# Fitting a helical minibinder to an NTF2 domain

A surface made of beta strands poses a chemical problem when greasy side chains, hydroxyl groups and charges lie close together. A binder must cover the nonpolar patches without stranding a polar group away from both water and a partner. Our target, an NTF2 domain-containing protein from Helotiales incertae sedis, offers just such a surface. All structures and outcomes here come from computation, and none from experiment.

Target sequence: MAEPTEDIEVKVATNAAEDFVNTYYAALNGSKGHANLASFYLKPTEARPLKSQISMNGKILQDPAALQTAIDDQPERSQYDVQSFDCQVLNSNYNVGVEDNAVGPEKDGRKMSILVLISGSIKSMKDDVGGDSRGFTETIVLVPNWEAYNPKAGKGLKKWLIASQTFRFVL

Starting binder, 81 residues: SDEREFRRRVLGRIIARIHARKVRLVRKADPGESLEDLAERLEEFVEDNFGPALKELGVDPDDFLDMLKEDLEIMYRFGHQ

Modelled complex:
């Protein structure tokens, strides 16, 4: 009995993490400039007044716009190379801000918080330097976007949003 | 250099194992266990299993533990909501 529910949750969390990592880093690595990152982040609502928490090397950023500014201020284009990622279901019964008609049964794995650990390196696009790169790791908590499950919502909304992001350069 | 890439790969594996432990600690915490209790258990786990390896990699232990505690606090909040 618990095995089928847990299998579904792991499958949903794995798919969510893979799609998130692919989409988020594609946005960061975009050849025509950085995409609008704010769409990946949780925004406070009346039902869930939680705003995303972003930490960069121990410094708290006020919002996704501050992160976007920090990335846009980089003197050259950087390329993020994800070398590995892992995901784990953090809370298998995450129901903060659930609206009556926004969510299906818990057995579908929609009521989770998901931890995503990402490691990799960042390379400068200065081709005339000896190719030094900086390692990074980041920890991201994904939570459901309840609006994406509202029958009245338009298609194309992200189903998972960043509630917390901790980024650090390593080695 | 190849040395730095190797050290990053090793550190990444250590971080991944520690993250798995953090999730277990948060999910299996007794209702009376505080964040400070979990942080102490995590610190012991890290020292017991990775202390020499982290030292050899040149990782500052205080900075590393601060990072882990910041992450643990966030995971505790989202694991118990």
């Amino acid at each position: 009995m618990a095995e089928p529910t847990e299998d579904i949750e792991v499958k949903v969390a794995t798919n969510a993490a893979e799609d998130f990592v692919n989409t988020y880093y594609a946005a960061l690595n975009g050849s025509k400039g950085h995409a609008n990152l704010a769409s990946f982040y949780l925004k406070p609502t009346e039902a869930r007044p939680l705003k995303s928490q972003i930490s960069m090397n121990g410094k708290i950023l006020q919002d996704p716009a501050a992160l976007q500014t920090a990335i846009d201020d980089q003197p050259e284009r950087s390329q993020y190379d994800v070398q590995s990622f892992d995901c784990q279901v953090l809370n298998s019964n995450y129901n903060v801000g659930v609206e009556d008609n926004a969510v299906g049964p818990e057995k579908d794995g929609r009521k989770m918080s998901i931890l995503v650990l990402i490691s990799g390196s960042i390379k400068s696009m200065k081709d005339d330097v000896g190719g030094d790169s900086r390692g990074f790791t980041e920890t991201i908590v994904l939570v459901p976007n309840w609006e994406a499950y509202n029958p009245k919502a338009g298609k194309g909304l992200k189903k998972w949003l960043i509630a917390s992001q901790t980024f650090r350069f390593v080695l | 250099s190849d040395e730095r890439e190797f050290r990053r790969r090793v550190l990444g594996r250590i971080i991944a194992r520690i993250h798995a432990r953090k999730v277990r600690l948060v999910r299996k915490a007794d209702p009376g266990e505080s964040l400070e209790d979990l942080a102490e258990r995590l610190e012991e786990f890290v020292e017991d299993n990775f202390g020499p390896a982290l030292k050899e990699l040149g990782v500052d232990p205080d900075d590393f533990l601060d990072m882990l505690k910041e992450d643990l606090e966030i995971m505790y909040r989202f694991g118990h909501q």

The binder meets the target mainly through helices 1 and 3. Each mutant is built on, and compared with, the best design so far, which we call the reference. Substitutions are always in the binder.

## 1. Positions 15, 67 and 75

What happens to predicted binding with I to K at position 15, M to Q at position 67 and M to F at position 75 is that it drops sharply. In the reference, I15 on helix 1 rests against target L117 and T137. On helix 3, M67 lies along target R168, and M75 meets target L90 and L115.

The mutant has no reliable pose, so we cannot read its contacts or divide the blame. The starting design remains the reference.

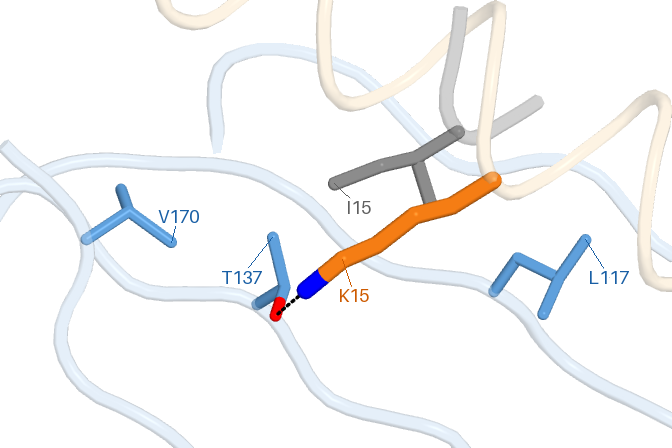
I to K at position 15 near target L117, T137 and V170, with the old side chain gray, the new one orange and target residues blue. Here and below, any dashes link polar atoms that lie close in one sampled model; the text counts only contacts that most of the models share.

## 2. Position 15

Let's talk about I to K at position 15 on its own. It badly hurts predicted binding. Again no trustworthy complex emerges, so this substitution is enough to sink the starting design. Isoleucine gives target L117 and T137 a compact, branched hydrocarbon surface, which flexible lysine, with an amine to keep solvated, may replace poorly. We keep I15.

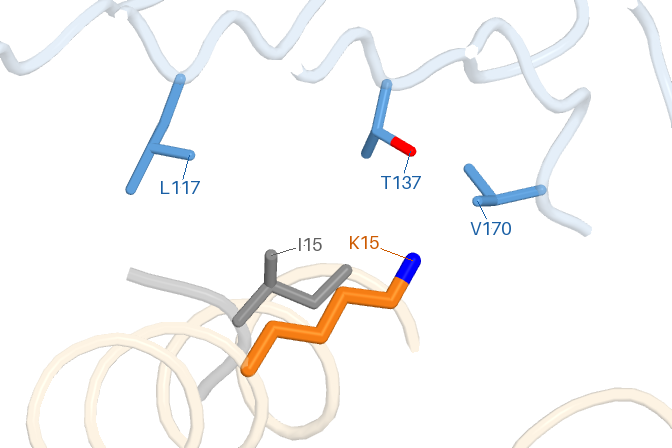
I to K at position 15, with target L117, T137 and V170.

## 3. Positions 15 and 48

The thing to know about I to K at position 15 with D to E at position 48 is that the pair greatly weakens the modelled interaction. D48, on helix 2, has no stable contact with the target, and lengthening it offers no rescue. The pose stays uncertain, as with lysine alone, and neither substitution is kept.

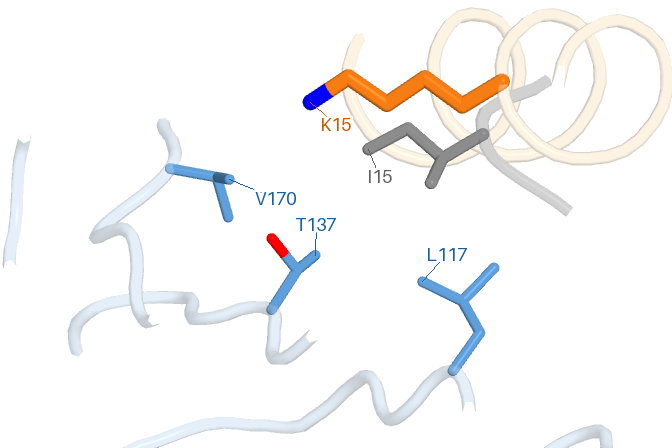
I to K at position 15 beside target L117, T137 and V170.

## 4. Positions 4 and 70

With R to W at position 4 and E to R at position 70, predicted binding goes down. On helix 1, R4 gives up a salt bridge with target D132, and tryptophan lies against D132 and L171 instead. On helix 3, position 70 keeps its hydrogen bond to target S55 but loses its salt bridge with target R168. Binder R8 also loses a hydrogen bond to the backbone of target L171.

Putting a positive charge near R168 is a plausible cost, though the tryptophan could contribute. The reference stands.

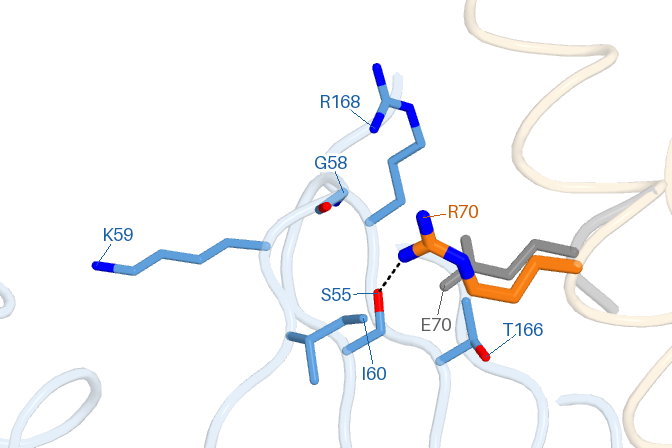
E to R at position 70, with target residues including S55, T166 and R168.

## 5. Positions 4, 67 and 79

Let's talk about R to L at position 4, M to Q at position 67 and G to A at position 79. Together they help predicted binding. L4 trades the salt bridge with target D132 for nonpolar contact with target L171. Q67 lies along target R168, as methionine did. Near the end of helix 3, A79 settles against target L90, which glycine only grazed.

Alanine also favors a helix more than glycine does. Better packing and a steadier helix could both matter, but no substitution is isolated. All three enter the new reference.

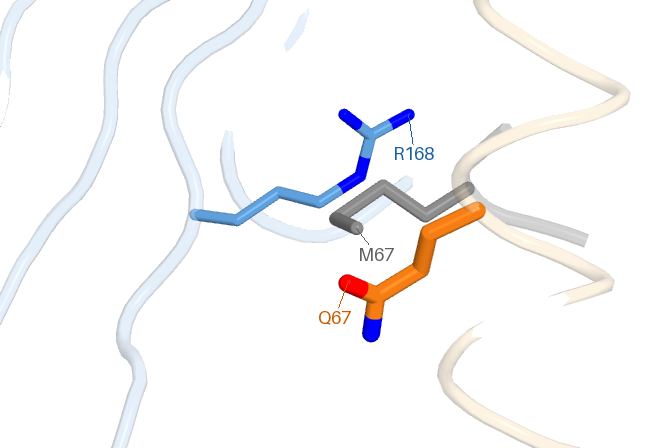
M to Q at position 67, next to target R168.

## 6. Position 56

The thing to know about E to D at position 56 is that it leaves the predicted interaction about where it was. This helix 2 residue keeps its charge and has no lasting target contact in either form. Elsewhere, binder H19 shifts its packing from target T139 to L115, to no evident benefit. We retain E56.

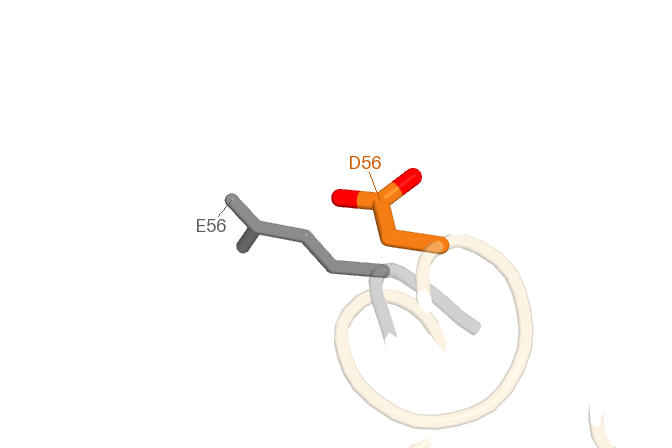
E to D at position 56, with no target residue near enough to draw.

## 7. Positions 16 and 20

What happens to modelled binding with A to M at position 16 and A to V at position 20 is that it stays put. Both sit on helix 1. A16 only brushes target L117, whereas methionine reaches L117 and D86. V20 loses alanine's faint touch on target Q88. Binder H19 gains a hydrogen bond to target D86 and again swaps T139 for L115.

New contacts need not mean a better design, and the reference is unchanged.

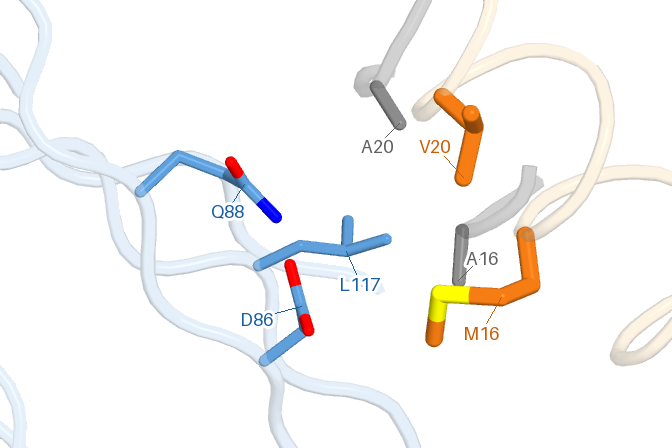
A to M at position 16 and A to V at position 20, with target D86, Q88 and L117.

## 8. Positions 8 and 71

Let's talk about R to H at position 8 and D to L at position 71. The pair hurts predicted binding. H8, on helix 1, keeps arginine's packing against target R134, G135 and L171, but exchanges hydrogen bonds to S133 and L171 for one to the G135 backbone. On helix 3, D71 hydrogen-bonds to target T139 and pairs with target R168. Leucine merely rests against T139 and T166.

Leaving those polar target groups without their aspartate partner may be costly, although either substitution could be responsible. Both are dropped.

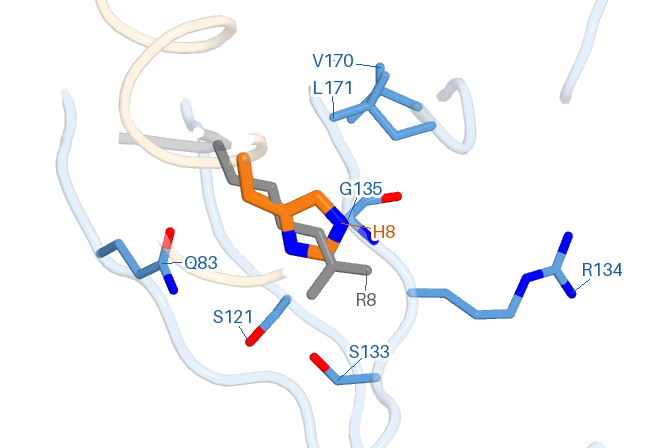
R to H at position 8, with target residues including S133, R134, G135 and L171.

## 9. Position 18

The thing to know about I to V at position 18 is that it strengthens the predicted interaction. Neither side chain at this helix 1 position makes sustained contact with the target. Elsewhere, binder R7, I15 and I74 gain packing against target L171, T137 and Q53, respectively, while binder R77 loses its hydrogen bond to Q53.

Removing one carbon may let the helices settle differently, but the contacts give no direct explanation. V18 joins the reference.

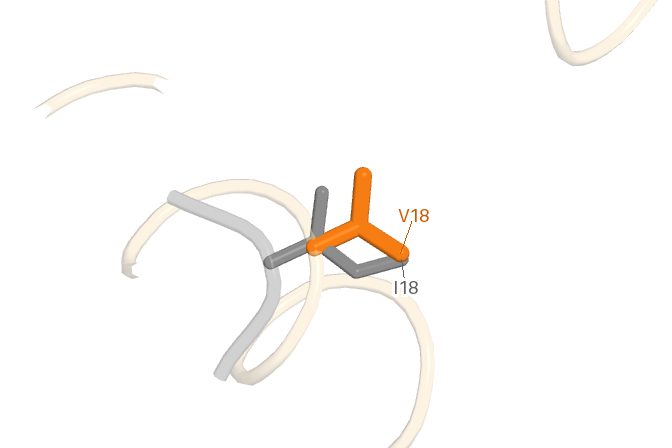
I to V at position 18, with no target residue close enough to appear.

## 10. Positions 44 and 67

With E to K at position 44 and Q to W at position 67, predicted binding goes up. Position 44, on helix 2, stays clear of the target. W67 keeps glutamine's contact with target R168 and extends to target T137.

A broad indole ring suits the methyl group of threonine and the long side chain of arginine. That makes tryptophan the likelier contributor, though the charge reversal at 44 is not tested separately. Both are carried forward.

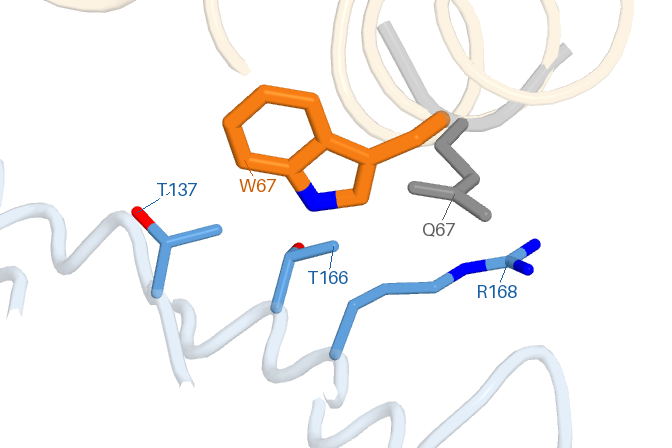
Q to W at position 67, with target T137, T166 and R168.

## 11. Position 78

Let's talk about F to V at position 78. It helps predicted binding. Near the end of helix 3, phenylalanine contacts target L50, Y94, V141, V143 and A163. Valine gives up L50 and A163, keeps the rest and adds packing against S113. The binder backbone here retains its hydrogen bond to S113 and gains one to target N91.

Further away, binder D63 forms a salt bridge with target R168, W67 reaches target T139, and the H19 backbone bonds to target Q88, while R8 leaves target G135. A compact nonpolar side chain seems to let the whole binder seat better. This mutant becomes the reference.

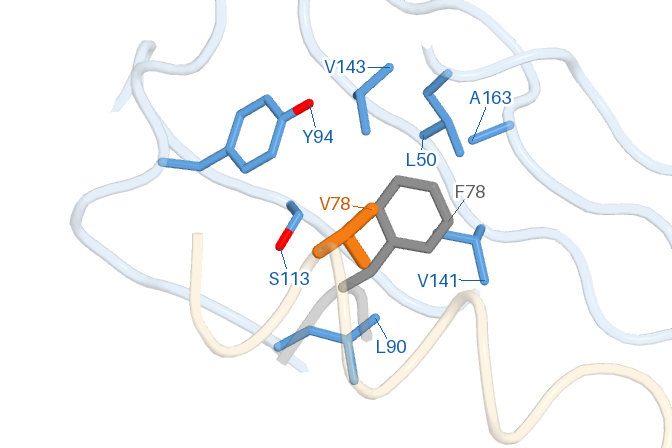
F to V at position 78, with target residues including Y94, S113, V141 and V143.

## 12. Position 4

The thing to know about L to M at position 4 is that it makes little difference to the computed interaction. Both side chains offer target L171 a similar greasy surface. Binder R27 gains contact with target V89, while W67 loses a hydrogen bond and D71 loses packing, both at target T166. Leucine stays.

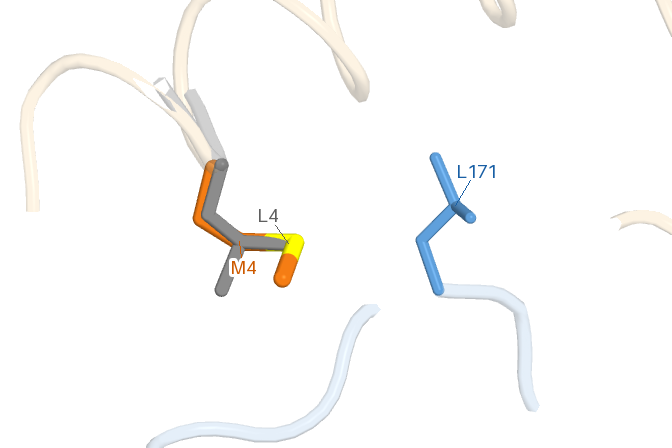
L to M at position 4, beside target L171.

## 13. Positions 67 and 71

What happens to predicted binding with W to R at position 67 and D to M at position 71 is that it falls steeply. In the reference, W67 spreads over target T137, E138, T139, T166 and R168 and hydrogen-bonds to T166. D71, one turn along, hydrogen-bonds to T139.

The mutant cannot be placed with confidence. It removes the ring and the carboxylate together and brings a positive charge toward R168, any of which might matter. We reject it.

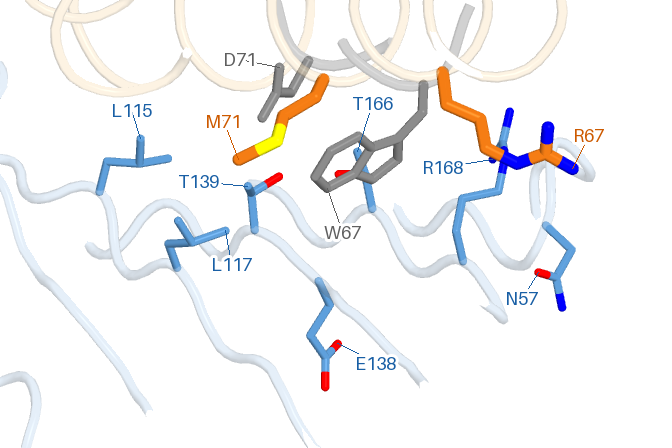
W to R at position 67 and D to M at position 71, laid onto the reference pose near target T139, T166 and R168.

## 14. Positions 8, 20 and 63

Let's talk about R to K at position 8, A to T at position 20 and D to N at position 63. They scarcely change predicted binding. K8 still leans on target L171 but loses the hydrogen bond to its backbone. T20, like alanine, only skims target Q88. On helix 3, N63 replaces the salt bridge to target R168 with hydrogen bonds. Binder L4 loses contact with target L171, and H19 its backbone bond to Q88.

A neutral polar partner for R168 appears adequate at 63, at least in this combination. The reference holds.

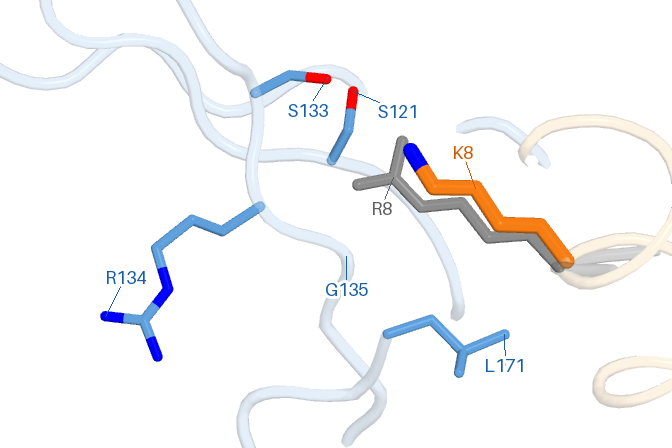
R to K at position 8, with target residues including R134, G135 and L171.

## 15. Positions 78 and 80

The thing to know about V to H at position 78 with H to F at position 80 is that the pair severely weakens the predicted interaction. H78 contacts target L50, Q53, A163 and S164, abandoning valine's site at Y94, V141 and V143 and the backbone hydrogen bonds to N91 and S113. F80 presses against target L90 and N91, where histidine only grazed N91. Binder R27 and W67 lose packing on target L90 and T139, respectively, though R8 and D71 gain some.

A polar ring may be ill suited to the site that valine and phenylalanine both occupy, or F80 may pull the helix end out of place. Neither is kept.

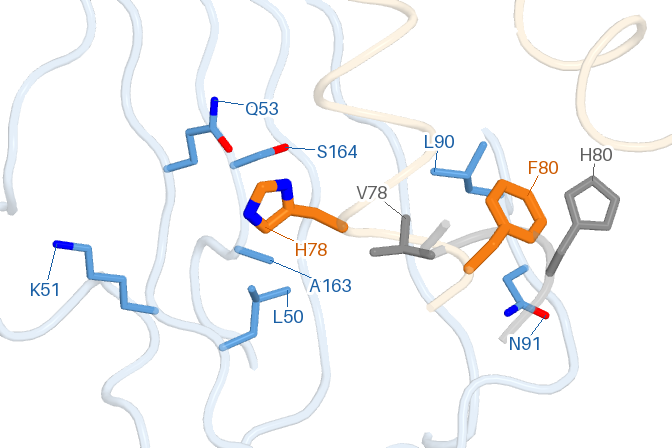
V to H at position 78 and H to F at position 80 near target L50, Q53, L90 and N91, with the old binder laid onto the new pose.

## 16. Positions 15 and 23

With I to R at position 15 and V to A at position 23, predicted binding holds roughly steady. R15 keeps target T137 and exchanges L117 for V170, while binder W67 picks up L117. Further along helix 1, A23 keeps target Q88 but no longer reaches L90. Among other shifts, binder R27 gains a salt bridge with target E9 and loses its hydrogen bond to the L90 backbone.

Recall the lysine mutants: evidently a positive charge at 15 is not always ruinous. Arginine may fit differently, or W67, absent then, may compensate. The reference keeps I15 and V23.

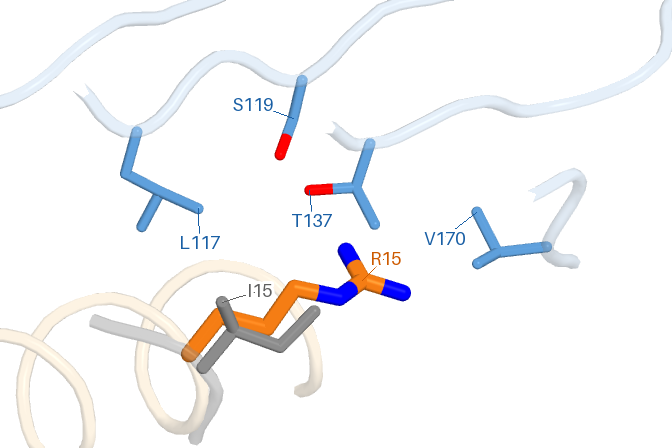
I to R at position 15, with target L117, S119, T137 and V170.

## 17. Position 70

Let's talk about E to I at position 70. It has little effect on predicted binding. Isoleucine loses the hydrogen bond to target S55 and the salt bridge with R168, but packs against S55 and T166 and keeps the backbone bond to Q53. Binder W67 and D71 lose some contact around target T139 and T166.

This salt bridge is therefore dispensable here, perhaps because binder D63 also partners R168. If position 70 contributed to the decline in mutant 4, the added positive charge is the likelier reason. E70 remains.

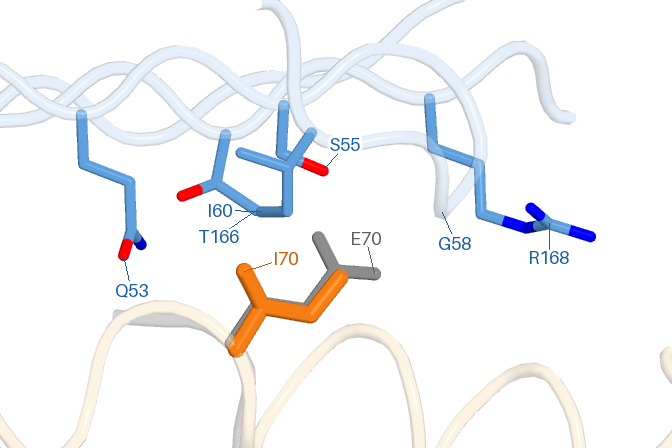
E to I at position 70, with target residues including Q53, S55, T166 and R168.

## 18. Position 77

The thing to know about R to K at position 77 is that it leaves the modelled interaction essentially alone. Both side chains at this helix 3 position are long and positive, and both make only glancing contact with target L50. We keep arginine.

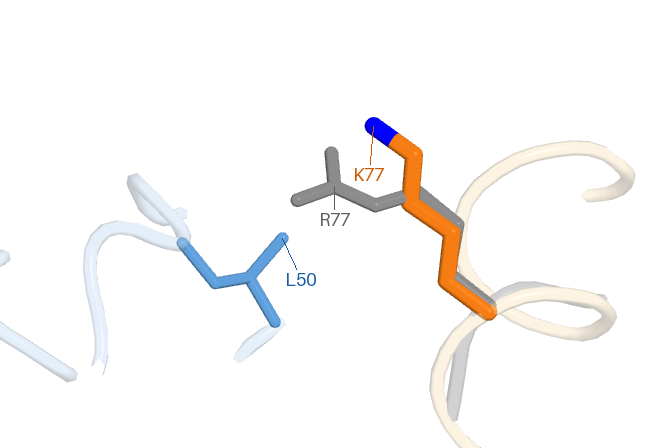
R to K at position 77, near target L50.

## What the target asks of a binder

The best design is mutant 11, predicted to bind far better than the start, with a confidently modelled interface. It carries R to L at position 4, I to V at 18, E to K at 44, M to W at 67, F to V at 78 and G to A at 79.

Final binder: SDELEFRRRVLGRIIARVHARKVRLVRKADPGESLEDLAERLEKFVEDNFGPALKELGVDPDDFLDWLKEDLEIMYRVAHQ

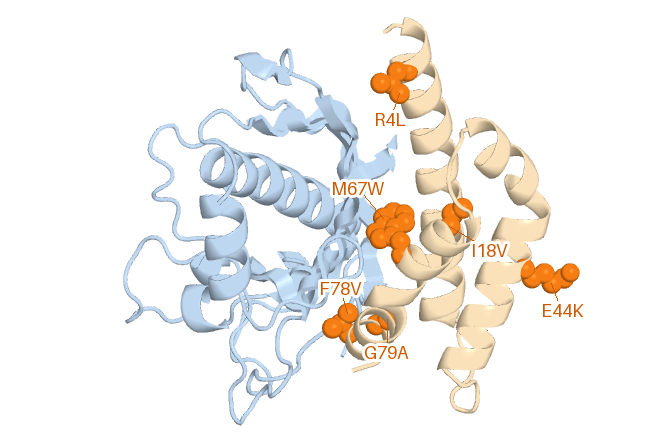
The whole final complex, with the target pale blue, the binder pale orange and the side chains that differ from the start as orange spheres.

Along helix 1, the predictions favor nonpolar cover for the target's strands. Binder L4 and L11 meet target L171, with methionine serving equally at 4. I15 covers target L117 and T137, and V23 reaches target L90. Binder R8, H19 and R27 add hydrogen bonds, though their individual worth is untested. Away from the interface, valine is preferred to isoleucine at 18.

Along helix 3, they favor a broad aromatic at 67 over target T137, T139 and R168, with aspartate at 71 bonding to T139. Acids at 63 and 70 complement R168, though neutral replacements are tolerated at each. The helix finishes with M75 and A79 against target L90, and a small, branched nonpolar residue at 78 against target Y94, V141 and V143.

The clearest thing to avoid is lysine at 15, at least in the starting design. The predictions also disfavor combinations that put arginine at 67 or 70 near target R168, make position 71 hydrophobic, or pair histidine at 78 with phenylalanine at 80.